# A nanobody against a Halomonas histidine kinase

The binder covers a mostly helical surface on a multi-sensor hybrid histidine kinase from Halomonas, where a nonpolar patch lies among charged and polar side chains. The target sequence may represent just one domain of the protein.

Target: MTLPLESLREFDIDAGLVYADGDQELYLEVLAMFHEQLTTEFAGLPQRLRTDITTDLARQAHTLKGSASSVGATHIAAAAQVIDQQIKEGKTSLEVELLDRLHASIQSALHELNSVL

Starting nanobody: QVQLQESGGGLVQAGGSLRLSCAASGNPISNLPTGWYRQAPGKEREFVASINIFDRIKYADSVKGRFTISRDNAKNTVYLQMNSLKPEDTAVYYCAVVEALLAPSAGDYDYWGQGTQVTVSS

Predicted starting complex, target first:
Amino acid sequence: MTLPLESLREFDIDAGLVYADGDQELYLEVLAMFHEQLTTEFAGLPQRLRTDITTDLARQAHTLKGSASSVGATHIAAAAQVIDQQIKEGKTSLEVELLDRLHASIQSALHELNSVL
Amino acid sequence: QVQLQESGGGLVQAGGSLRLSCAASGNPISNLPTGWYRQAPGKEREFVASINIFDRIKYADSVKGRFTISRDNAKNTVYLQMNSLKPEDTAVYYCAVVEALLAPSAGDYDYWGQGTQVTVSS
């Protein structure tokens, strides 16, 4: 028993399908890969961004923005976009509220993905 | 940081063939949605072909059936085989990659090569 994808709050399915050229099977593959990314390479990223921003952390934030956009994860993409922009502007520390918002968005998205994948 | 190096351009007679290469360094090409674009003098840059990390391929209508995109992960290289070339194919050809799971169709890519000139004489 799976929930319909259109019931997800953390994912704009129509936007994600545009990136996948309307191919629902591809979209599900991309969602599964994004889920894997959130539990592996992006695990704990909001917490790690509270420290000194290394080149690798900057790259991870940028990649999270791009990957979230690809699947229509609009809240994650929005928070990651702000983070990516501030790092490119040379900021060496990020606001706690922004990082908390990113963390909450990731946890909410993981909760939804666990229910449909 | 990804760096891209195009090669394989040149002068060719109409009806001829060229094979362009886009060699990447800094990140495996298997993780990078990749596109070919071209820009003729006085025109806007236009989409030619793309291949994503799931091997899904797209072509511009103007090149379908004549051009073939492929990827060799062992050589970290994407190719564009161009057959049945026409004078209208004359342009600088660019490869580009994006750090994302899927590329936007509007050409908003993170890294671009320097370009390679293709000139097709009549």
């Amino acid at each position: 028993m799976t929930l319909p994808l259109e019931s997800l709050r953390e994912f704009d399915i129509d936007a994600g399908l545009v990136y996948a050229d309307g191919d629902q099977e591809l979209y599900l593959e991309v969602l599964a890969m994004f889920h894997e990314q959130l539990t592996t390479e992006f695990a704990g990223l909001p917490q790690r961004l509270r420290t000194d921003i290394t080149t690798d952390l900057a790259r991870q934030a940028h990649t999270l923005k791009g990957s979230a956009s690809s699947v229509g994860a609009t809240h994650i993409a929005a928070a990651a976009q702000v983070i990516d922009q501030q790092i490119k502007e040379g900021k060496t520390s990020l606001e706690v509220e922004l990082l908390d918002r990113l963390h909450a968005s990731i946890q909410s998205a993981l909760h939804e993905l666990n229910s449909v994948l | 940081q990804v760096q891209l190096q195009e090669s394989g351009g040149g002068l060719v007679q109409a009806g001829g063939s060229l094979r362009l290469s886009c060699a990447a360094s800094g990140n495996p090409i298997s993780n990078l949605p990749t596109g070919w674009y071209r820009q003729a003098p006085g025109k806007e840059r236009e989409f030619v072909a793309s291949i994503n990390i799931f091997d899904r391929i797209k072509y511009a209508d103007s090149v379908k059936g004549r051009f073939t995109i492929s990827r060799d992960n062992a050589k970290n290289t994407v190719y564009l085989q161009m057959n049945s070339l026409k004078p209208e194919d004359t342009a600088v050809y660019y490869c580009a990659v994006v750090e994302a799971l899927l590329a936007p169709s509007a050409g908003d890519y993170d890294y671009w090569g320097q370009g390679t000139q293709v000139t097709v004489s009549s």

Numbering runs sequentially along each chain and follows no antibody scheme. Every structure and every effect described here is computed, not measured. Each mutant is built on the running best and compared with it.

## CDR3 and the nonpolar patch

We begin with L101I. The binder's Leu101, in CDR3, rests against the target's Val30, Met33, Phe34, Gln37 and Ser67, and its backbone hydrogen-bonds to Ser70. The predicted interaction with the target benefits, and this mutant becomes the running best. Ile101 keeps the same neighbors but loses the hydrogen bond, so the contacts alone do not explain the gain.

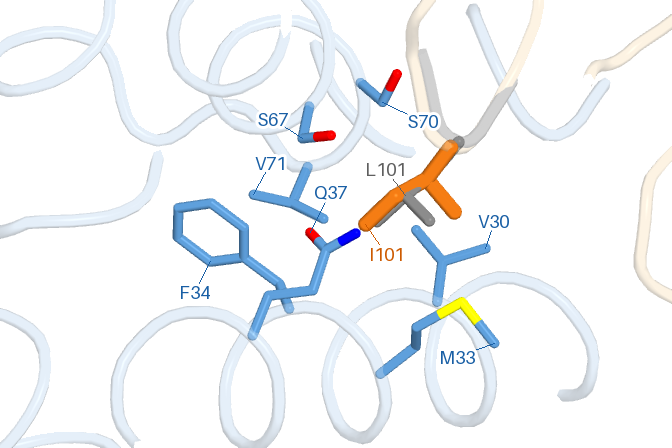
L101I near the target's Val30, Met33 and Phe34, with the old side chain gray, the new one orange and target residues blue. Only one of the repeated predictions is pictured each time, with dashes for its possible hydrogen bonds; a bond that most other predictions lack is treated as absent in the text.

Next, R56Q is paired with I101L, which restores leucine to that patch. The binder's Arg56, in CDR2, lies against the target's Leu26 and forms salt bridges with Asp23 and Glu29. In silico, the pair should lower affinity. Gln56 still touches Leu26, but a neutral amide cannot form salt bridges. Lost charge pairing may contribute, although I101L also undoes the previous gain.

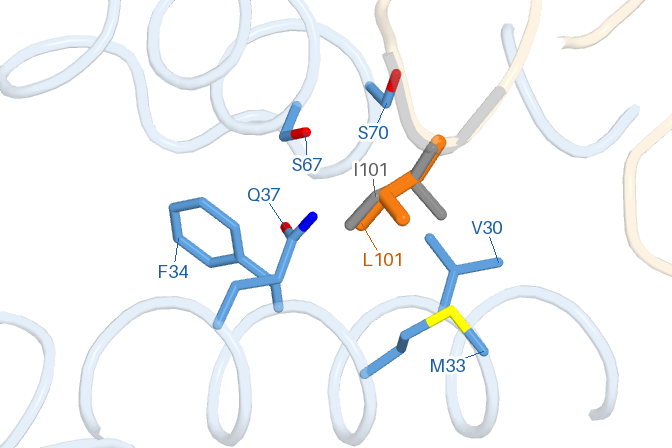
I101L among the target's Val30, Met33, Phe34 and Gln37.

Another mutant combines I101L, in the same patch, with P28D. The binder's Pro28, in CDR1, has no steady contact with the target. Once both are made, the modelled interaction is undermined. Asp28 finds no partner either, while the binder loses the contacts of Arg56 with the target's Glu29 and of Pro104 with Tyr19. The return to leucine could account for the decline.

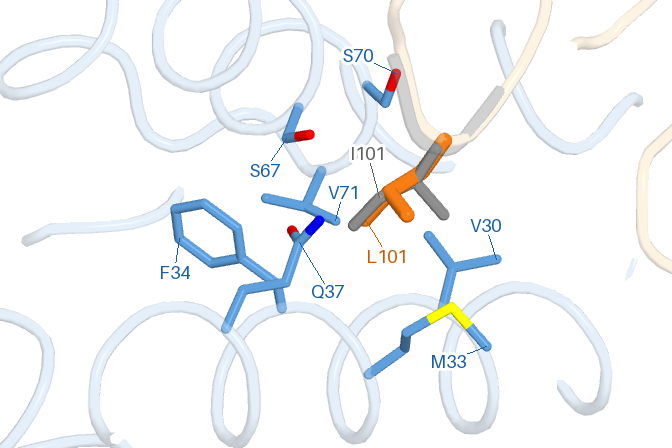
I101L beside the target's Val30, Met33, Ser67 and Ser70.

L102M alters the neighboring binder residue, which touches the target's Tyr19, Ala20, Val30 and Ser70 and makes a backbone hydrogen bond to Ser70. For this variant, predicted binding persists about unchanged, and the running best keeps Leu102. The longer, flexible methionine reaches the target's Leu26 but gives up Ala20 and the hydrogen bond, plausibly an even trade.

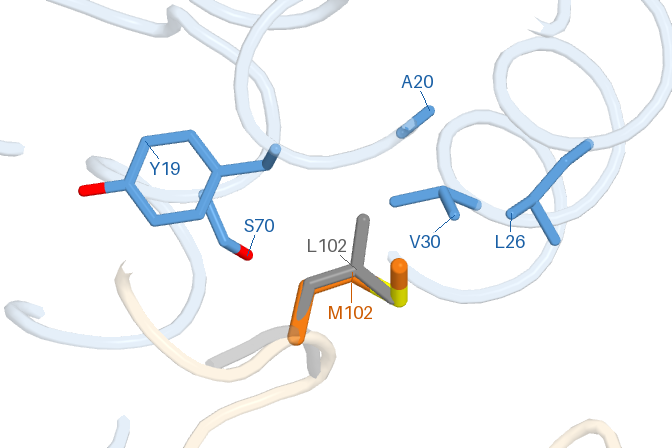
L102M with the target's Tyr19, Ala20, Leu26, Val30 and Ser70.

## CDR2 and the edges of the interface

F54H and R56V both fall in CDR2. The binder's Phe54 lies across the target's Leu26, Glu29, Val30 and Met33, while Arg56 pairs with Asp23 and Glu29. The variant is predicted to be strongly affinity-lowering. No reliable complex emerges, so new contacts cannot be assigned. Histidine is more polar than phenylalanine and valine has no charge, so either could weaken the fit.

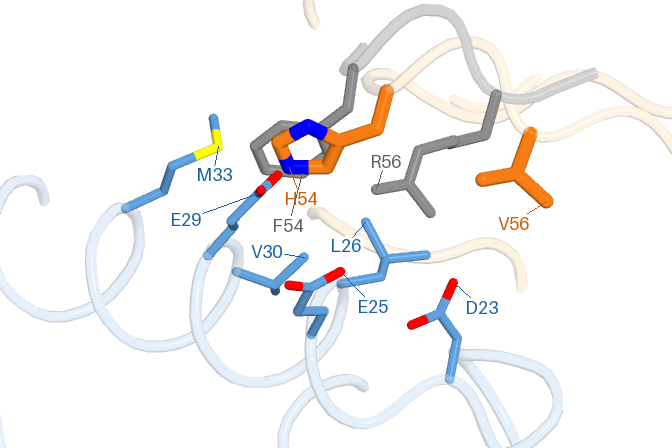
F54H and R56V near the target's Asp23, Leu26, Glu29 and Met33.

Now I101L, in the nonpolar patch, comes with P104R. The binder's Pro104, in CDR3, touches the target's Tyr19. The computed interaction is essentially unaffected, and the running best stays. Arg104 contacts the target's Val18 and Tyr19 and hydrogen-bonds to the latter. Its wider reach may offset the return to leucine.

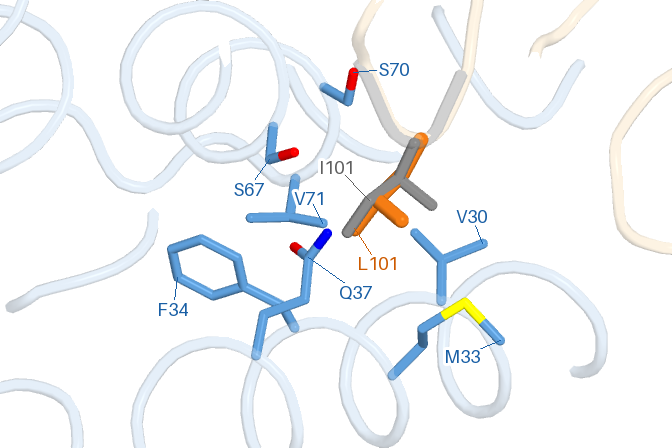
I101L facing the target's Val30, Met33, Phe34 and Ser67.

N27S changes a CDR1 residue with no steady target contact. Its partner, K58T, replaces a CDR2 lysine that lies against the target's Asp21 in a salt bridge. In silico, these replacements should reduce affinity. The short, neutral Thr58 loses touch with the target, while the binder's Ser27 gains a hydrogen bond and its Glu99 a salt bridge, both to the target's Arg59. These gains may not repay the loss at Asp21, though neither replacement is tested alone.

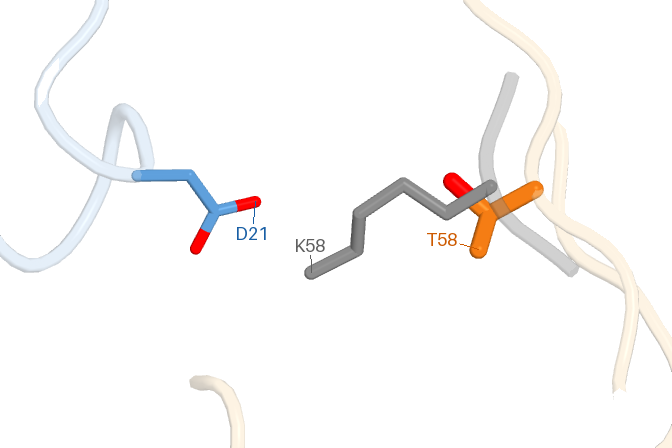
K58T next to the target's Asp21.

F54Y adds a hydroxyl to the binder ring covering the target's Leu26, Val30 and Met33, and L102K replaces the leucine against Tyr19, Ala20 and Val30. With both in place, the predicted interaction is severely undermined, and the binder's position becomes uncertain. Burying a lysine charge in nonpolar surroundings is usually costly, and the hydroxyl may also fit poorly.

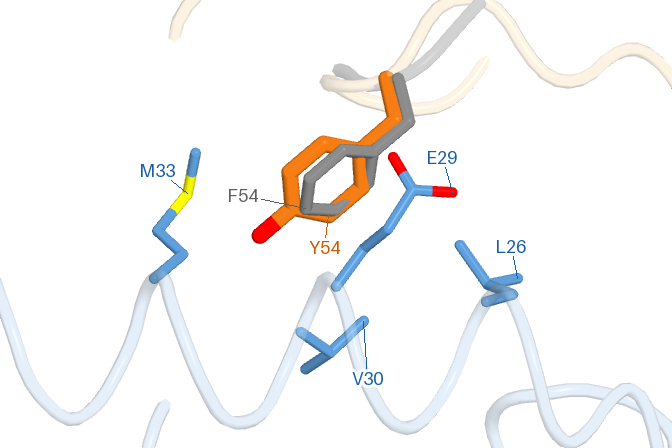
F54Y, laid onto the earlier design's pose, with the target's Leu26, Glu29, Val30 and Met33.

F54N removes that ring altogether. It comes with D110H, where the binder's aspartate in CDR3 touches and hydrogen-bonds to the target's His62. Predicted binding deteriorates sharply, leaving no dependable model of the complex. A small amide would cover the nonpolar surface poorly, and histidine may not reproduce the aspartate's hydrogen bond.

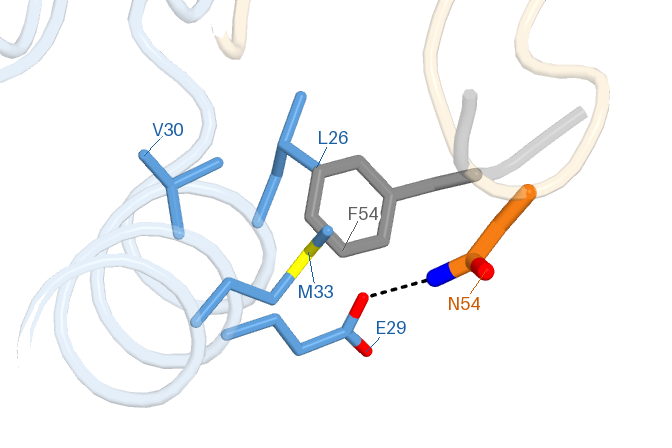
F54N near the target's Leu26, Glu29, Val30 and Met33.

## CDR3 along the target's helices

E99Q neutralizes a binder glutamate touching the target's His62, and I101T replaces the isoleucine against Val30, Met33 and Phe34. The prediction marks this variant as strongly affinity-lowering, with no trustworthy placement of the binder. Threonine is branched like isoleucine but smaller and polar, which probably suits the patch badly. The lost charge may matter too.

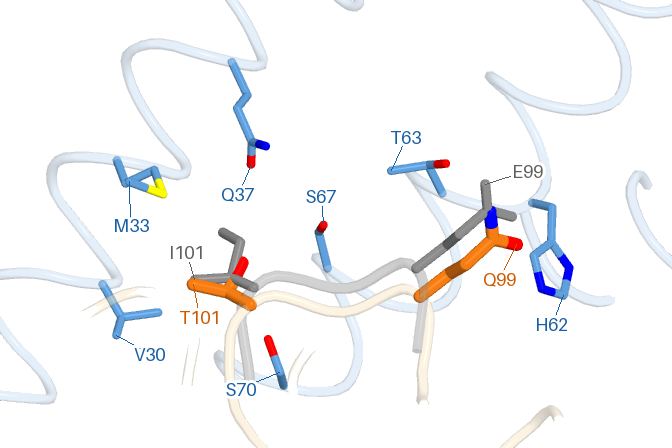
I101T and E99Q with the target's Val30, Met33, His62 and Thr63.

P33N and P104L replace two binder prolines. Pro33, in CDR1, has no steady target contact, and Pro104 touches the target's Tyr19. The modelled interaction benefits, and both replacements enter the running best. Leu104 spans the target's Val18 and Tyr19, while Asn33 makes no steady contact. The binder also gains a salt bridge from Glu99 to the target's Arg59 and a backbone hydrogen bond from Ile101 to Ser67, but loses the bridge from Lys58 to Asp21. Broader nonpolar contact is a plausible cause, though removing either proline could also let a loop settle differently.

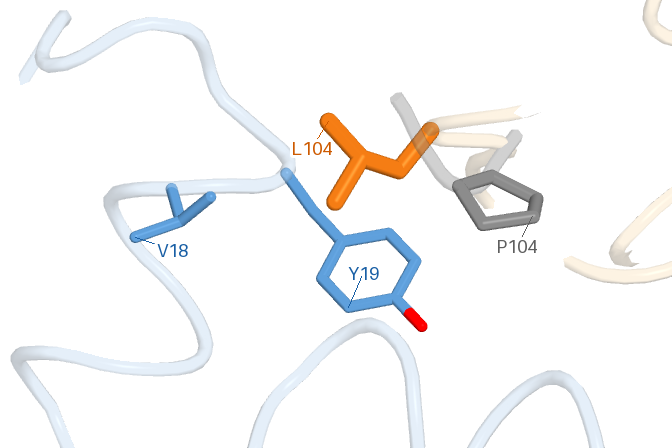
P104L beside the target's Val18 and Tyr19.

E99T and I101T install two threonines. The binder's Glu99 now pairs with the target's Arg59 and hydrogen-bonds to Thr63, while Ile101 still occupies the nonpolar patch. In silico, affinity should fall steeply, and no convincing complex forms. Threonine cannot supply the salt bridge, and at position 101 it again puts a hydroxyl among nonpolar groups.

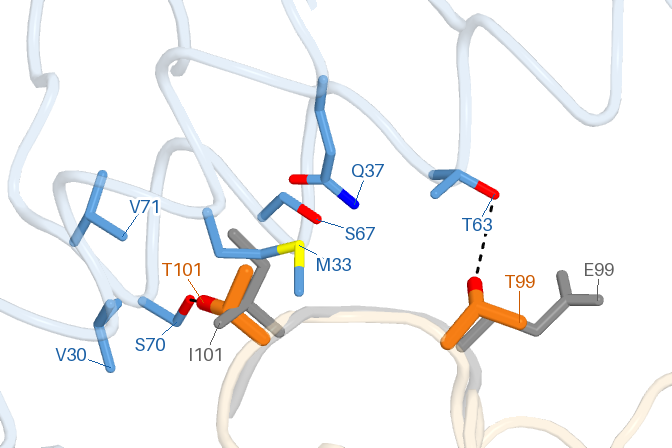
I101T and E99T near the target's Val30, Met33, Gln37 and Thr63.

A100P stands alone. The binder's Ala100 sits against the target's Gly66. Once it is made, the predicted interaction is badly undermined, and the binding arrangement is unresolved. Glycine lets a partner approach a helix closely, so proline's ring may crowd this spot or bend the CDR3 backbone unfavorably.

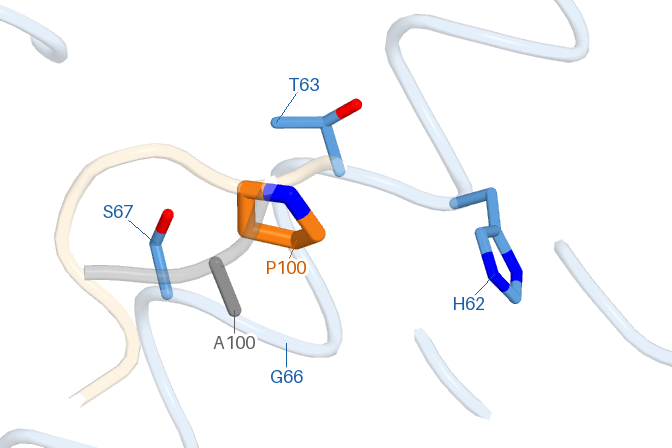
A100P with the target's His62, Thr63, Gly66 and Ser67.

R56M and E99N remove two binder charges: the arginine paired with the target's Asp23 and Glu29, and the glutamate paired with Arg59. For this variant, predicted binding deteriorates greatly, and the contacts cannot be read reliably. Losing salt bridges on both sides of the patch is a likely reason.

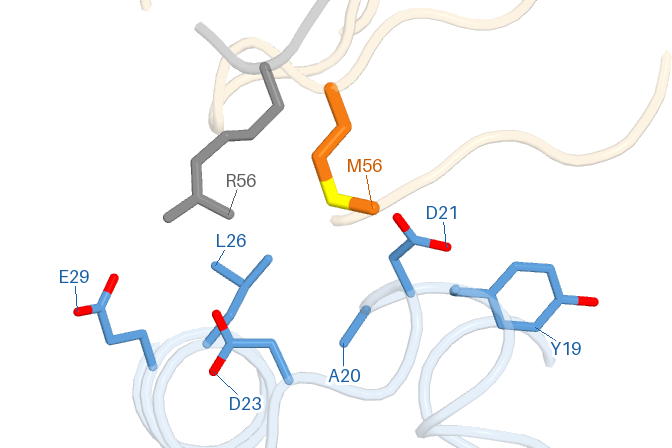
R56M near the target's Asp21, Asp23, Leu26 and Glu29.

I101V shortens the binder side chain against the target's Val30, Met33 and Phe34, while L104P replaces the leucine on Val18 and Tyr19. The variant is computed to be strongly affinity-lowering, without a credible bound structure. Earlier designs accommodate Pro104, so suspicion falls on valine underfilling the patch, though it is not tested alone.

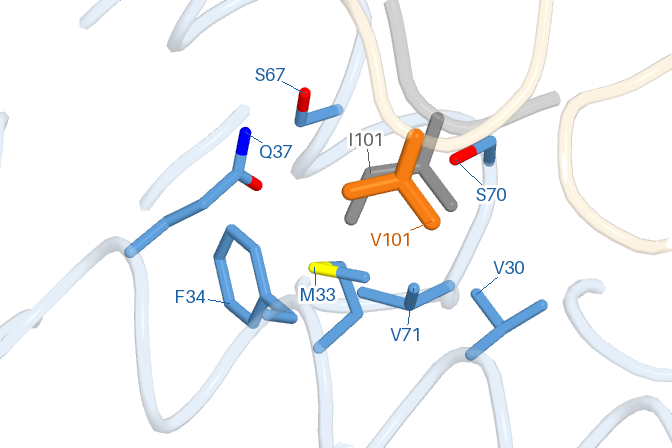
I101V among the target's Val30, Met33, Phe34 and Gln37.

I101L and L102M revisit adjacent binder positions. Ile101 occupies the patch, and Leu102 touches the target's Tyr19, Ala20 and Val30, with a backbone hydrogen bond to Ser70. The predicted interaction benefits, making this the running best. Leu101 keeps the isoleucine's contacts, and Met102 touches the target's Tyr19, Leu26, Val30 and Ser70 without the hydrogen bond. The binder's Lys58 regains its bridge to the target's Asp21, while its Ile53 leaves the target's Met33. Earlier, leucine trailed isoleucine and methionine made little difference, so their value seems to depend on each other or on the binder's Asn33 and Leu104.

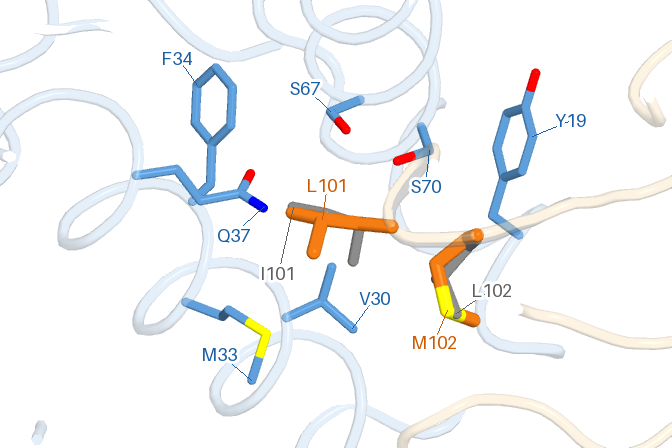
I101L and L102M with the target's Tyr19, Val30, Met33, Phe34 and Ser70.

## What this surface wants from a binder

That mutant is the overall best. It differs from the start by P33N, L102M and P104L, has a confidently modelled interface, and is predicted to bind far better.

Final nanobody: QVQLQESGGGLVQAGGSLRLSCAASGNPISNLNTGWYRQAPGKEREFVASINIFDRIKYADSVKGRFTISRDNAKNTVYLQMNSLKPEDTAVYYCAVVEALMALSAGDYDYWGQGTQVTVSS

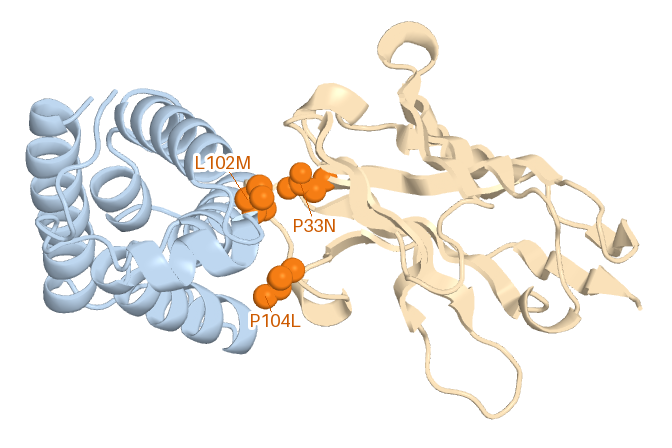
The whole final complex, with the target pale blue, the binder pale orange and side chains that differ from the start as orange spheres.

The predictions favor a nonpolar center, with binder Phe54, leucine or isoleucine at 101, and methionine or leucine at 102 covering the target's Leu26, Val30, Met33 and Phe34. They also favor a small alanine at 100 against the target's Gly66, and leucine at 104 over Val18 and Tyr19. Around this center, the preferred design has complementary polar groups: binder Arg56 for the target's Asp23 and Glu29, Lys58 for Asp21, Glu99 for Arg59, and Asp110 for His62.

The predictions argue against proline at binder position 100, smaller or more polar side chains at 54 and 101, lysine at 102, and removal of the surrounding charges. Of these warnings, only A100P rests on a single replacement, and the others are inferred from pairs.